# Interface mutations in a nanobody designed against UreD

The starting design is a 126-residue nanobody modelled on a largely helical patch of the urease accessory protein UreD from Verrucomicrobiota. All structures and outcomes here are computed predictions, untested by experiment.

Target sequence, possibly a single domain: MHLSKPYWDGRHLIVQMVNCTAGLLEGDVVDISVEARAGSSAILTSPSAQRAFRVREEDALATVNQTFSVEAGAWLEVCPEIFIPHKGSRLRQSTRINAETDAEMLFIESLAPGRVGSAESYAFARLEWAAEVYVDGRLQVRERYDLSPEQKNIEALRKVFPDAYYASCYLVTPRLGALADLRAMMRDSSTPDLFMAASIVAPNVAALRLLASGSIALRQGIKMVREYCYSALGRPLPDWRKL

Starting nanobody: QVQLQESGGGLVQAGGSLTLSCAVSGLPFSLLTMGWFRQAPGKEREFVAAISVLGGKTYYTDSVKGRFTISRDNAKNTVFLQMNSLKPEDTAVYYCAAKRYSPRSPVPPPESYDYWGQGTQVTVSS

Numbering is sequential along each chain and follows no antibody scheme. In CDR1, Pro28 rests on target Glu227 and Leu237, Ser30 hydrogen-bonds to that glutamate, and Leu31 meets target Met185, Met224 and Tyr228. In CDR2, Val53 and Leu54 lie against target Ser189. In CDR3, Tyr101 hydrogen-bonds to target Asp188 and the Ala184 backbone, while Pro103 touches target Asp181.

## Leu54 to Phe and Tyr101 to Phe

Changing Leu54 to Phe and Tyr101 to Phe weakens predicted binding. The first enlarges a side chain lying against target Ser189, Met196 and Met224, and the second removes a hydrogen-bonding hydroxyl. The mutant cannot be placed reliably, and either mutation could be responsible.

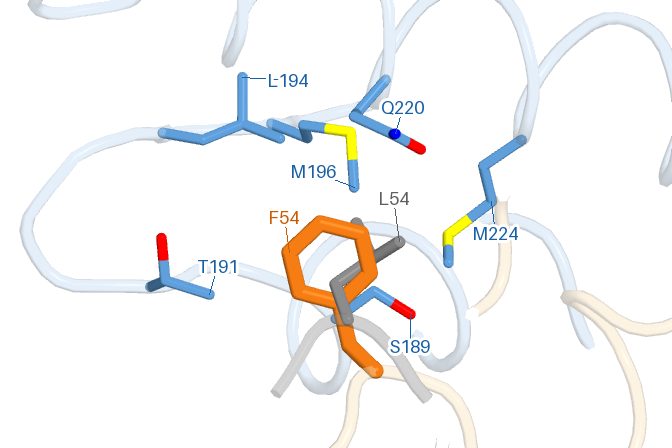
Leu54 to Phe, with the old side chain gray, the new one orange, and target residues including Ser189, Met196 and Met224 blue. Dashes in these pictures mark polar contacts in a single prediction; the description keeps to bonds found in a majority of the models.

## Leu31 to Pro

The Leu31 to Pro mutant is predicted to bind more weakly. Leucine covers target Met185, Met224 and Tyr228. Proline is shorter and constrains the backbone, so it may leave this nonpolar patch uncovered, although no dependable complex emerges to show this.

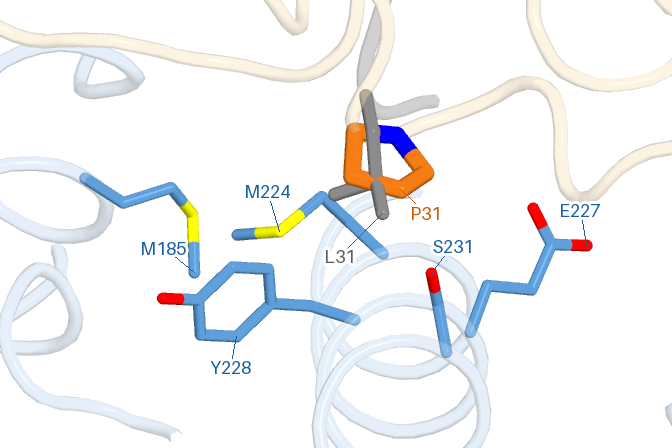
Leu31 to Pro beside target Met185, Met224 and Tyr228.

## Pro28 to Arg

With Pro28 to Arg, binding is less likely, by the model. Proline sits against target Glu227 and Leu237. Arginine could in principle pair with the glutamate, but its contacts are unresolved, and its length may be awkward here.

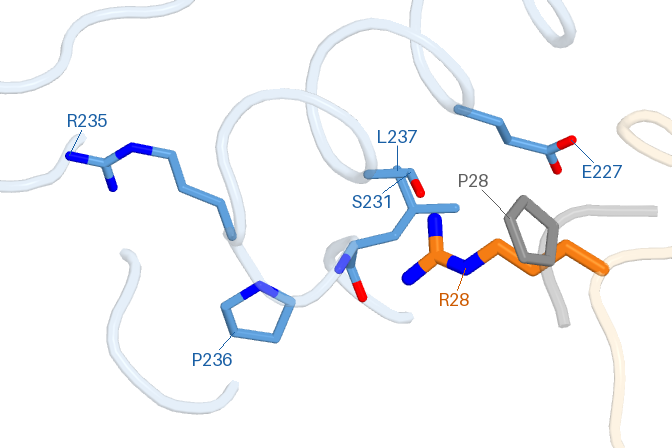
Pro28 to Arg near target Glu227, Ser231 and Leu237.

## Tyr101 to Ile

Mutating Tyr101 to Ile lowers predicted affinity. Tyrosine lies on target Met185 and hydrogen-bonds to target Ala184 and Asp188. An isoleucine side chain cannot form those bonds, which may explain why the mutant finds no clear placement.

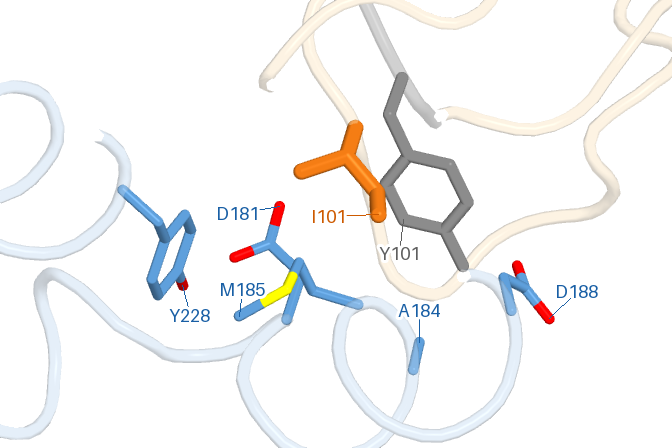
Tyr101 to Ile with target Ala184, Met185 and Asp188.

## Leu54 to Ile and Tyr101 to Leu

Together, Leu54 to Ile and Tyr101 to Leu give weaker modelled binding. Isoleucine moves the side-chain branch beside target Met196 and Met224, while leucine offers target Asp188 no hydrogen bond. The complex is uncertain and the two effects are inseparable.

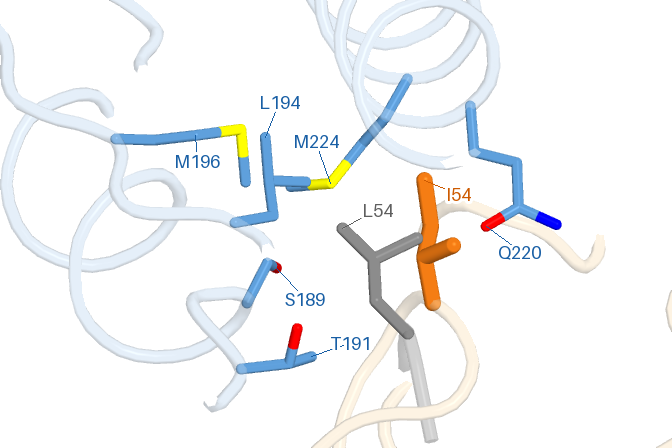
Leu54 to Ile among target Ser189, Met196 and Met224.

## Leu31 to Trp and Pro103 to Tyr

A mutant combining Leu31 to Trp and Pro103 to Tyr is less likely to bind, by the model. Large aromatic rings replace the leucine on target Met185, Met224 and Tyr228 and the proline on target Asp181. Crowding is plausible, but no trustworthy structure confirms it.

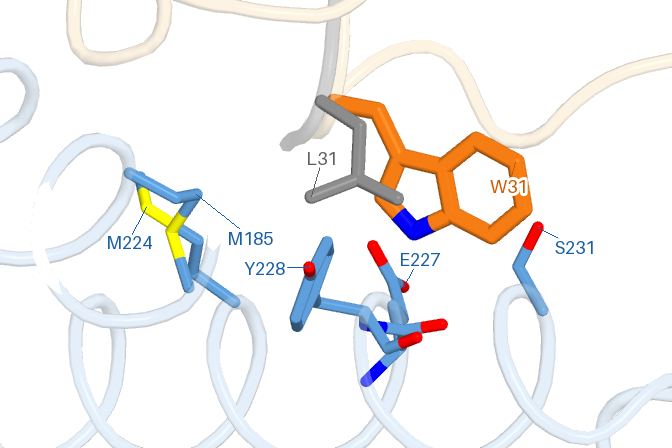
Leu31 to Trp near target Met185, Met224 and Tyr228.

## Phe29 to Arg, Arg100 to Gln and Tyr101 to Phe

Predicted binding weakens with Phe29 to Arg, Arg100 to Gln and Tyr101 to Phe. Originally, Phe29 and Arg100 only graze target Glu227 and Ser231, respectively, whereas Tyr101 makes hydrogen bonds. Its lost hydroxyl is a reasonable suspect, though that change is not isolated and the new contacts are unknown.

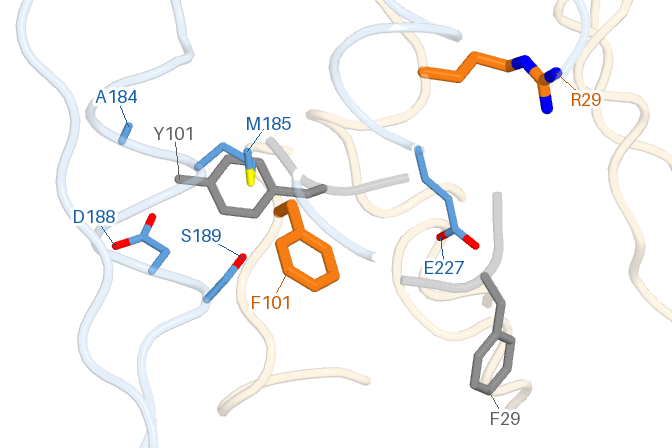
Tyr101 to Phe and Phe29 to Arg with target Ala184, Asp188 and Glu227.

## Leu54 to Val

The Leu54 to Val mutant is predicted to bind more tightly and replaces the starting design as the best design so far. The shorter side chain leaves target Ser189, Met196 and Met224 for target Asp188. Pro103 gains contact with target Ala184 and Met185, while Tyr101 loses its bond to the target backbone. The benefit may therefore come from a reseating of the nanobody.

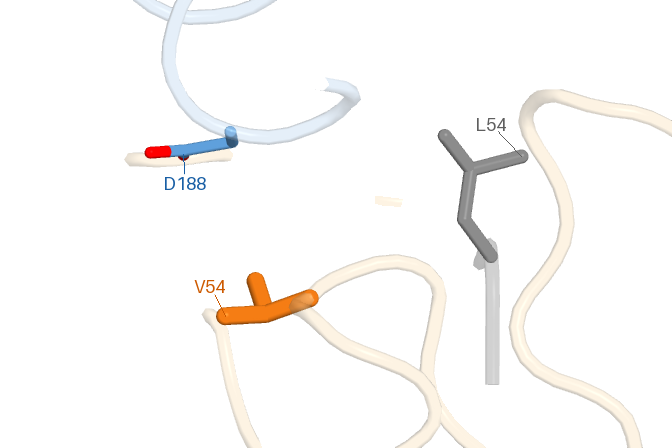
Leu54 to Val beside target Asp188, with the old binder laid onto the new pose.

## Pro28 to Gln and Phe29 to Asp

Adding Pro28 to Gln and Phe29 to Asp to the Val54 design makes predicted binding far weaker. The proline had rested on target Glu227, Ser231 and Leu237, and the phenylalanine had brushed target Lys223 and Glu227. Lost packing or repulsion between aspartate and glutamate could contribute, but the mutant's position is unresolved.

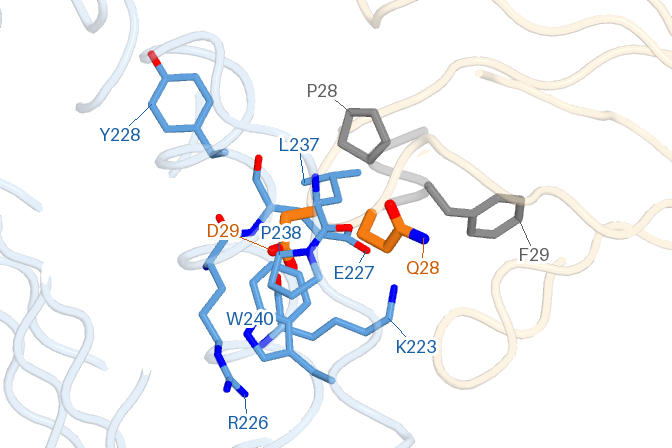
Pro28 to Gln and Phe29 to Asp, overlaid on the earlier pose near target Lys223, Glu227 and Leu237.

## Pro28 to Thr

By the model, Pro28 to Thr alone leaves the Val54 design far less likely to bind. No reliable arrangement replaces proline's contacts with target Glu227, Ser231 and Leu237. This particular design may depend on the ring's fit or rigidity.

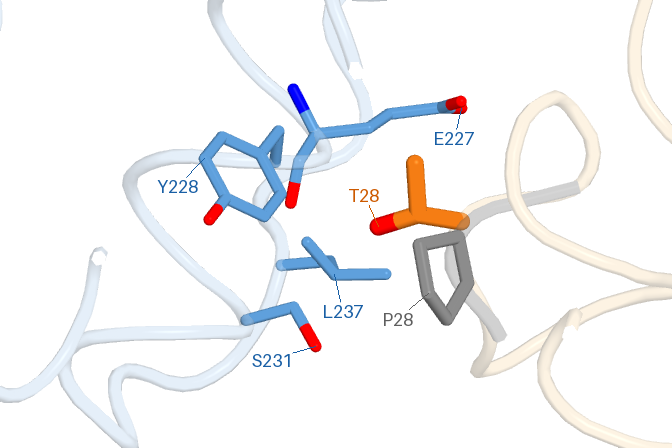
Pro28 to Thr, overlaid on the earlier pose with target Glu227, Ser231 and Leu237.

## Pro28 to His and Pro103 to Tyr

Pairing Pro28 to His with Pro103 to Tyr sharply reduces predicted affinity. Pro28 had met target Glu227, Ser231 and Leu237, and Pro103 target Asp181, Ala184 and Met185. Bulkier residues may disturb either patch, though the model settles on no clear complex.

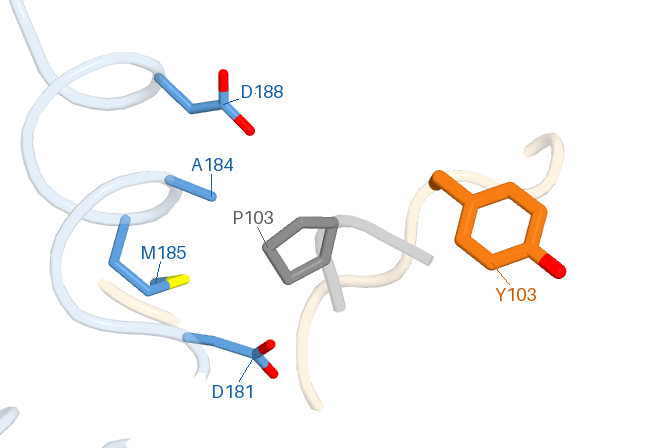
Pro103 to Tyr, overlaid on the earlier pose beside target Asp181, Ala184 and Met185.

## Leu27 to Thr, Pro28 to Thr and Leu31 to Tyr

The mutant carrying Leu27 to Thr, Pro28 to Thr and Leu31 to Tyr is expected to bind far more weakly. Beforehand, Leu27 skims target Leu237 and Leu31 lies on target Met224 and Tyr228; afterwards, the placement is uncertain. Thr28 alone already harms this design, so the other mutations cannot be judged.

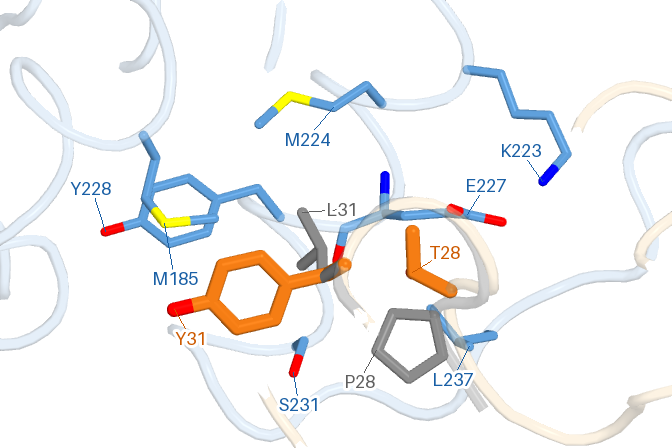
Leu31 to Tyr and Pro28 to Thr, overlaid on the earlier pose with target Met224, Glu227 and Tyr228.

## Val53 to Thr, Val54 to Leu and Arg100 to Tyr

With Val53 to Thr, Val54 to Leu and Arg100 to Tyr, the nanobody is predicted to bind more tightly, and all three are carried forward. Threonine is similar to valine in shape but has a hydroxyl, turning a glancing contact with target Ser189 into a hydrogen bond. The restored Leu54 moves from target Asp188 back to target Ser189, Met196 and Met224, and Tyr101 regains its bond to the target backbone. Tyr100 has no lasting contact, where arginine grazed target Ser231. No single mutation can be credited.

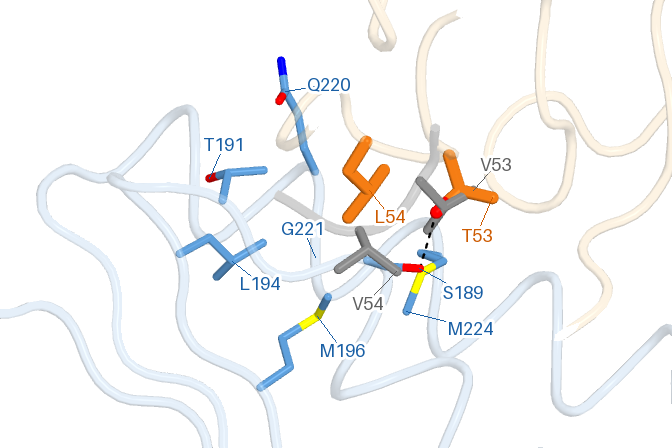
Val54 to Leu and Val53 to Thr near target Ser189, Met196 and Met224, with the old binder laid onto the new pose.

## Gly56 to Asp

Introducing Gly56 to Asp gives weaker predicted binding than the best design so far. Aspartate presses against target Thr191, which glycine hardly reaches, and Leu54 joins it there. However, Thr53 loses its bond to target Ser189, and Leu31 parts from target Met185 and Glu227. These losses appear to outweigh the added contact.

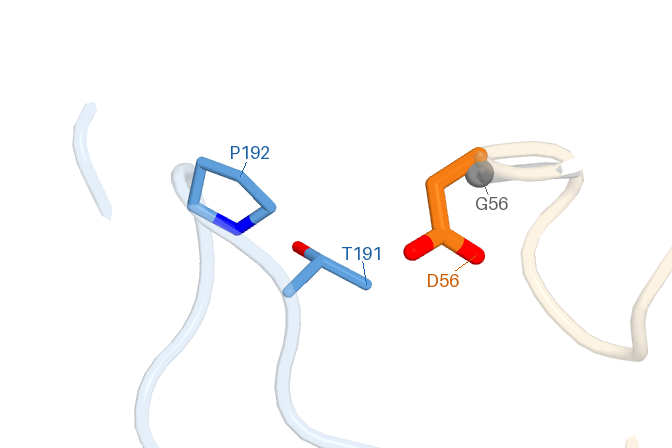
Gly56 to Asp beside target Thr191 and Pro192, with the old binder laid onto the new pose.

## Pro28 to Thr and Pro109 to Thr

Combining Pro28 to Thr with Pro109 to Thr tightens predicted binding, and both are kept. Thr28 rests on target Glu227 as proline did, and position 109 has no steady target contact before or after. Elsewhere, Lys57 gains a salt bridge to target Asp188, Leu31 trades target Met185 for Met224, and Pro103 reaches target Ala184. Ser30 loses its backbone bond to target Glu227, and Leu54 leaves target Met196.

The contacts at the mutated sites do not explain the gain. Because Thr28 was harmful in the Val54 design, its effect probably depends on the surrounding sequence, possibly including Thr109.

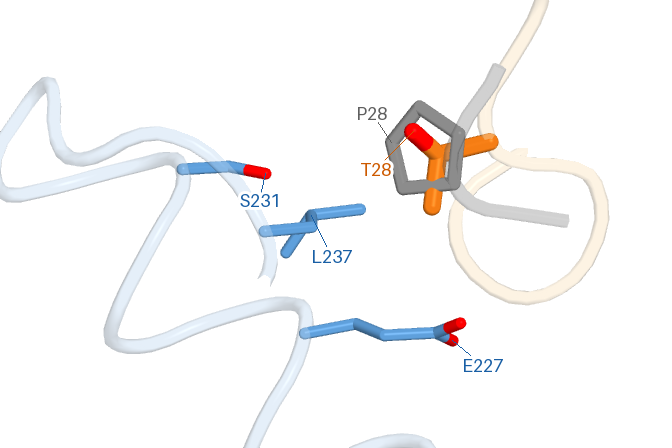
Pro28 to Thr with target Glu227, Ser231 and Leu237.

## Tyr101 to Asn

Changing Tyr101 to Asn makes binding far less likely, by the model. Tyrosine covers target Ala184, Met185 and Asp188 and hydrogen-bonds to two of them. Asparagine is polar but probably too short to do the same, and no convincing complex results.

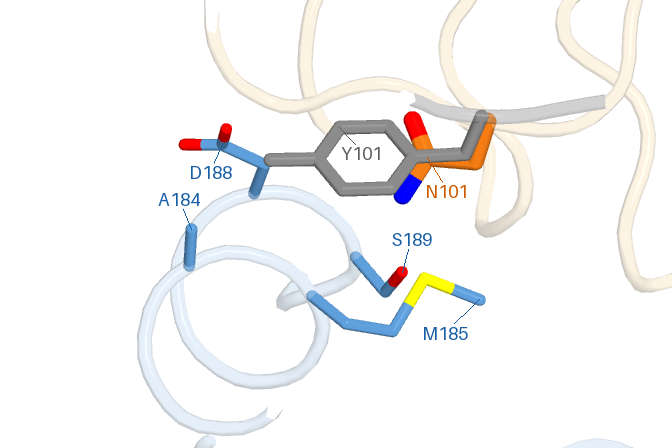
Tyr101 to Asn, overlaid on the earlier pose near target Ala184, Met185 and Asp188.

## The final design and what the target favors

The best design overall differs from the start by Pro28 to Thr, Val53 to Thr, Arg100 to Tyr and Pro109 to Thr. It is predicted to bind far more tightly, with a confidently modelled interface.

Final nanobody: QVQLQESGGGLVQAGGSLTLSCAVSGLTFSLLTMGWFRQAPGKEREFVAAISTLGGKTYYTDSVKGRFTISRDNAKNTVFLQMNSLKPEDTAVYYCAAKYYSPRSPVPTPESYDYWGQGTQVTVSS

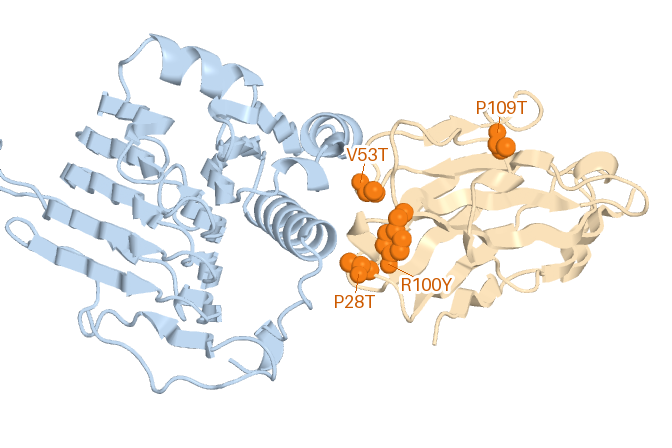
The final complex, with the target pale blue, the binder pale orange and side chains that differ from the start as orange spheres.

The predictions favor tyrosine at binder position 101, offering both a ring and a hydroxyl to target Ala184, Met185 and Asp188. They also favor moderately sized aliphatic residues: Leu31 against target Met224 and Tyr228, and leucine or valine at position 54, depending on context. Polar partners surround these contacts, with Ser30 bonding to target Glu227, Thr53 to target Ser189 and Lys57 to target Asp188. Compact residues suit positions 28 and 103, with proline at 103 and either proline or, in the final sequence, threonine at 28.

The predictions argue against replacing Tyr101, or placing proline at 31, arginine at 28 or aspartate at 56. Aromatic residues at 31, 54 and 103 also look unpromising, although they appear only alongside other mutations.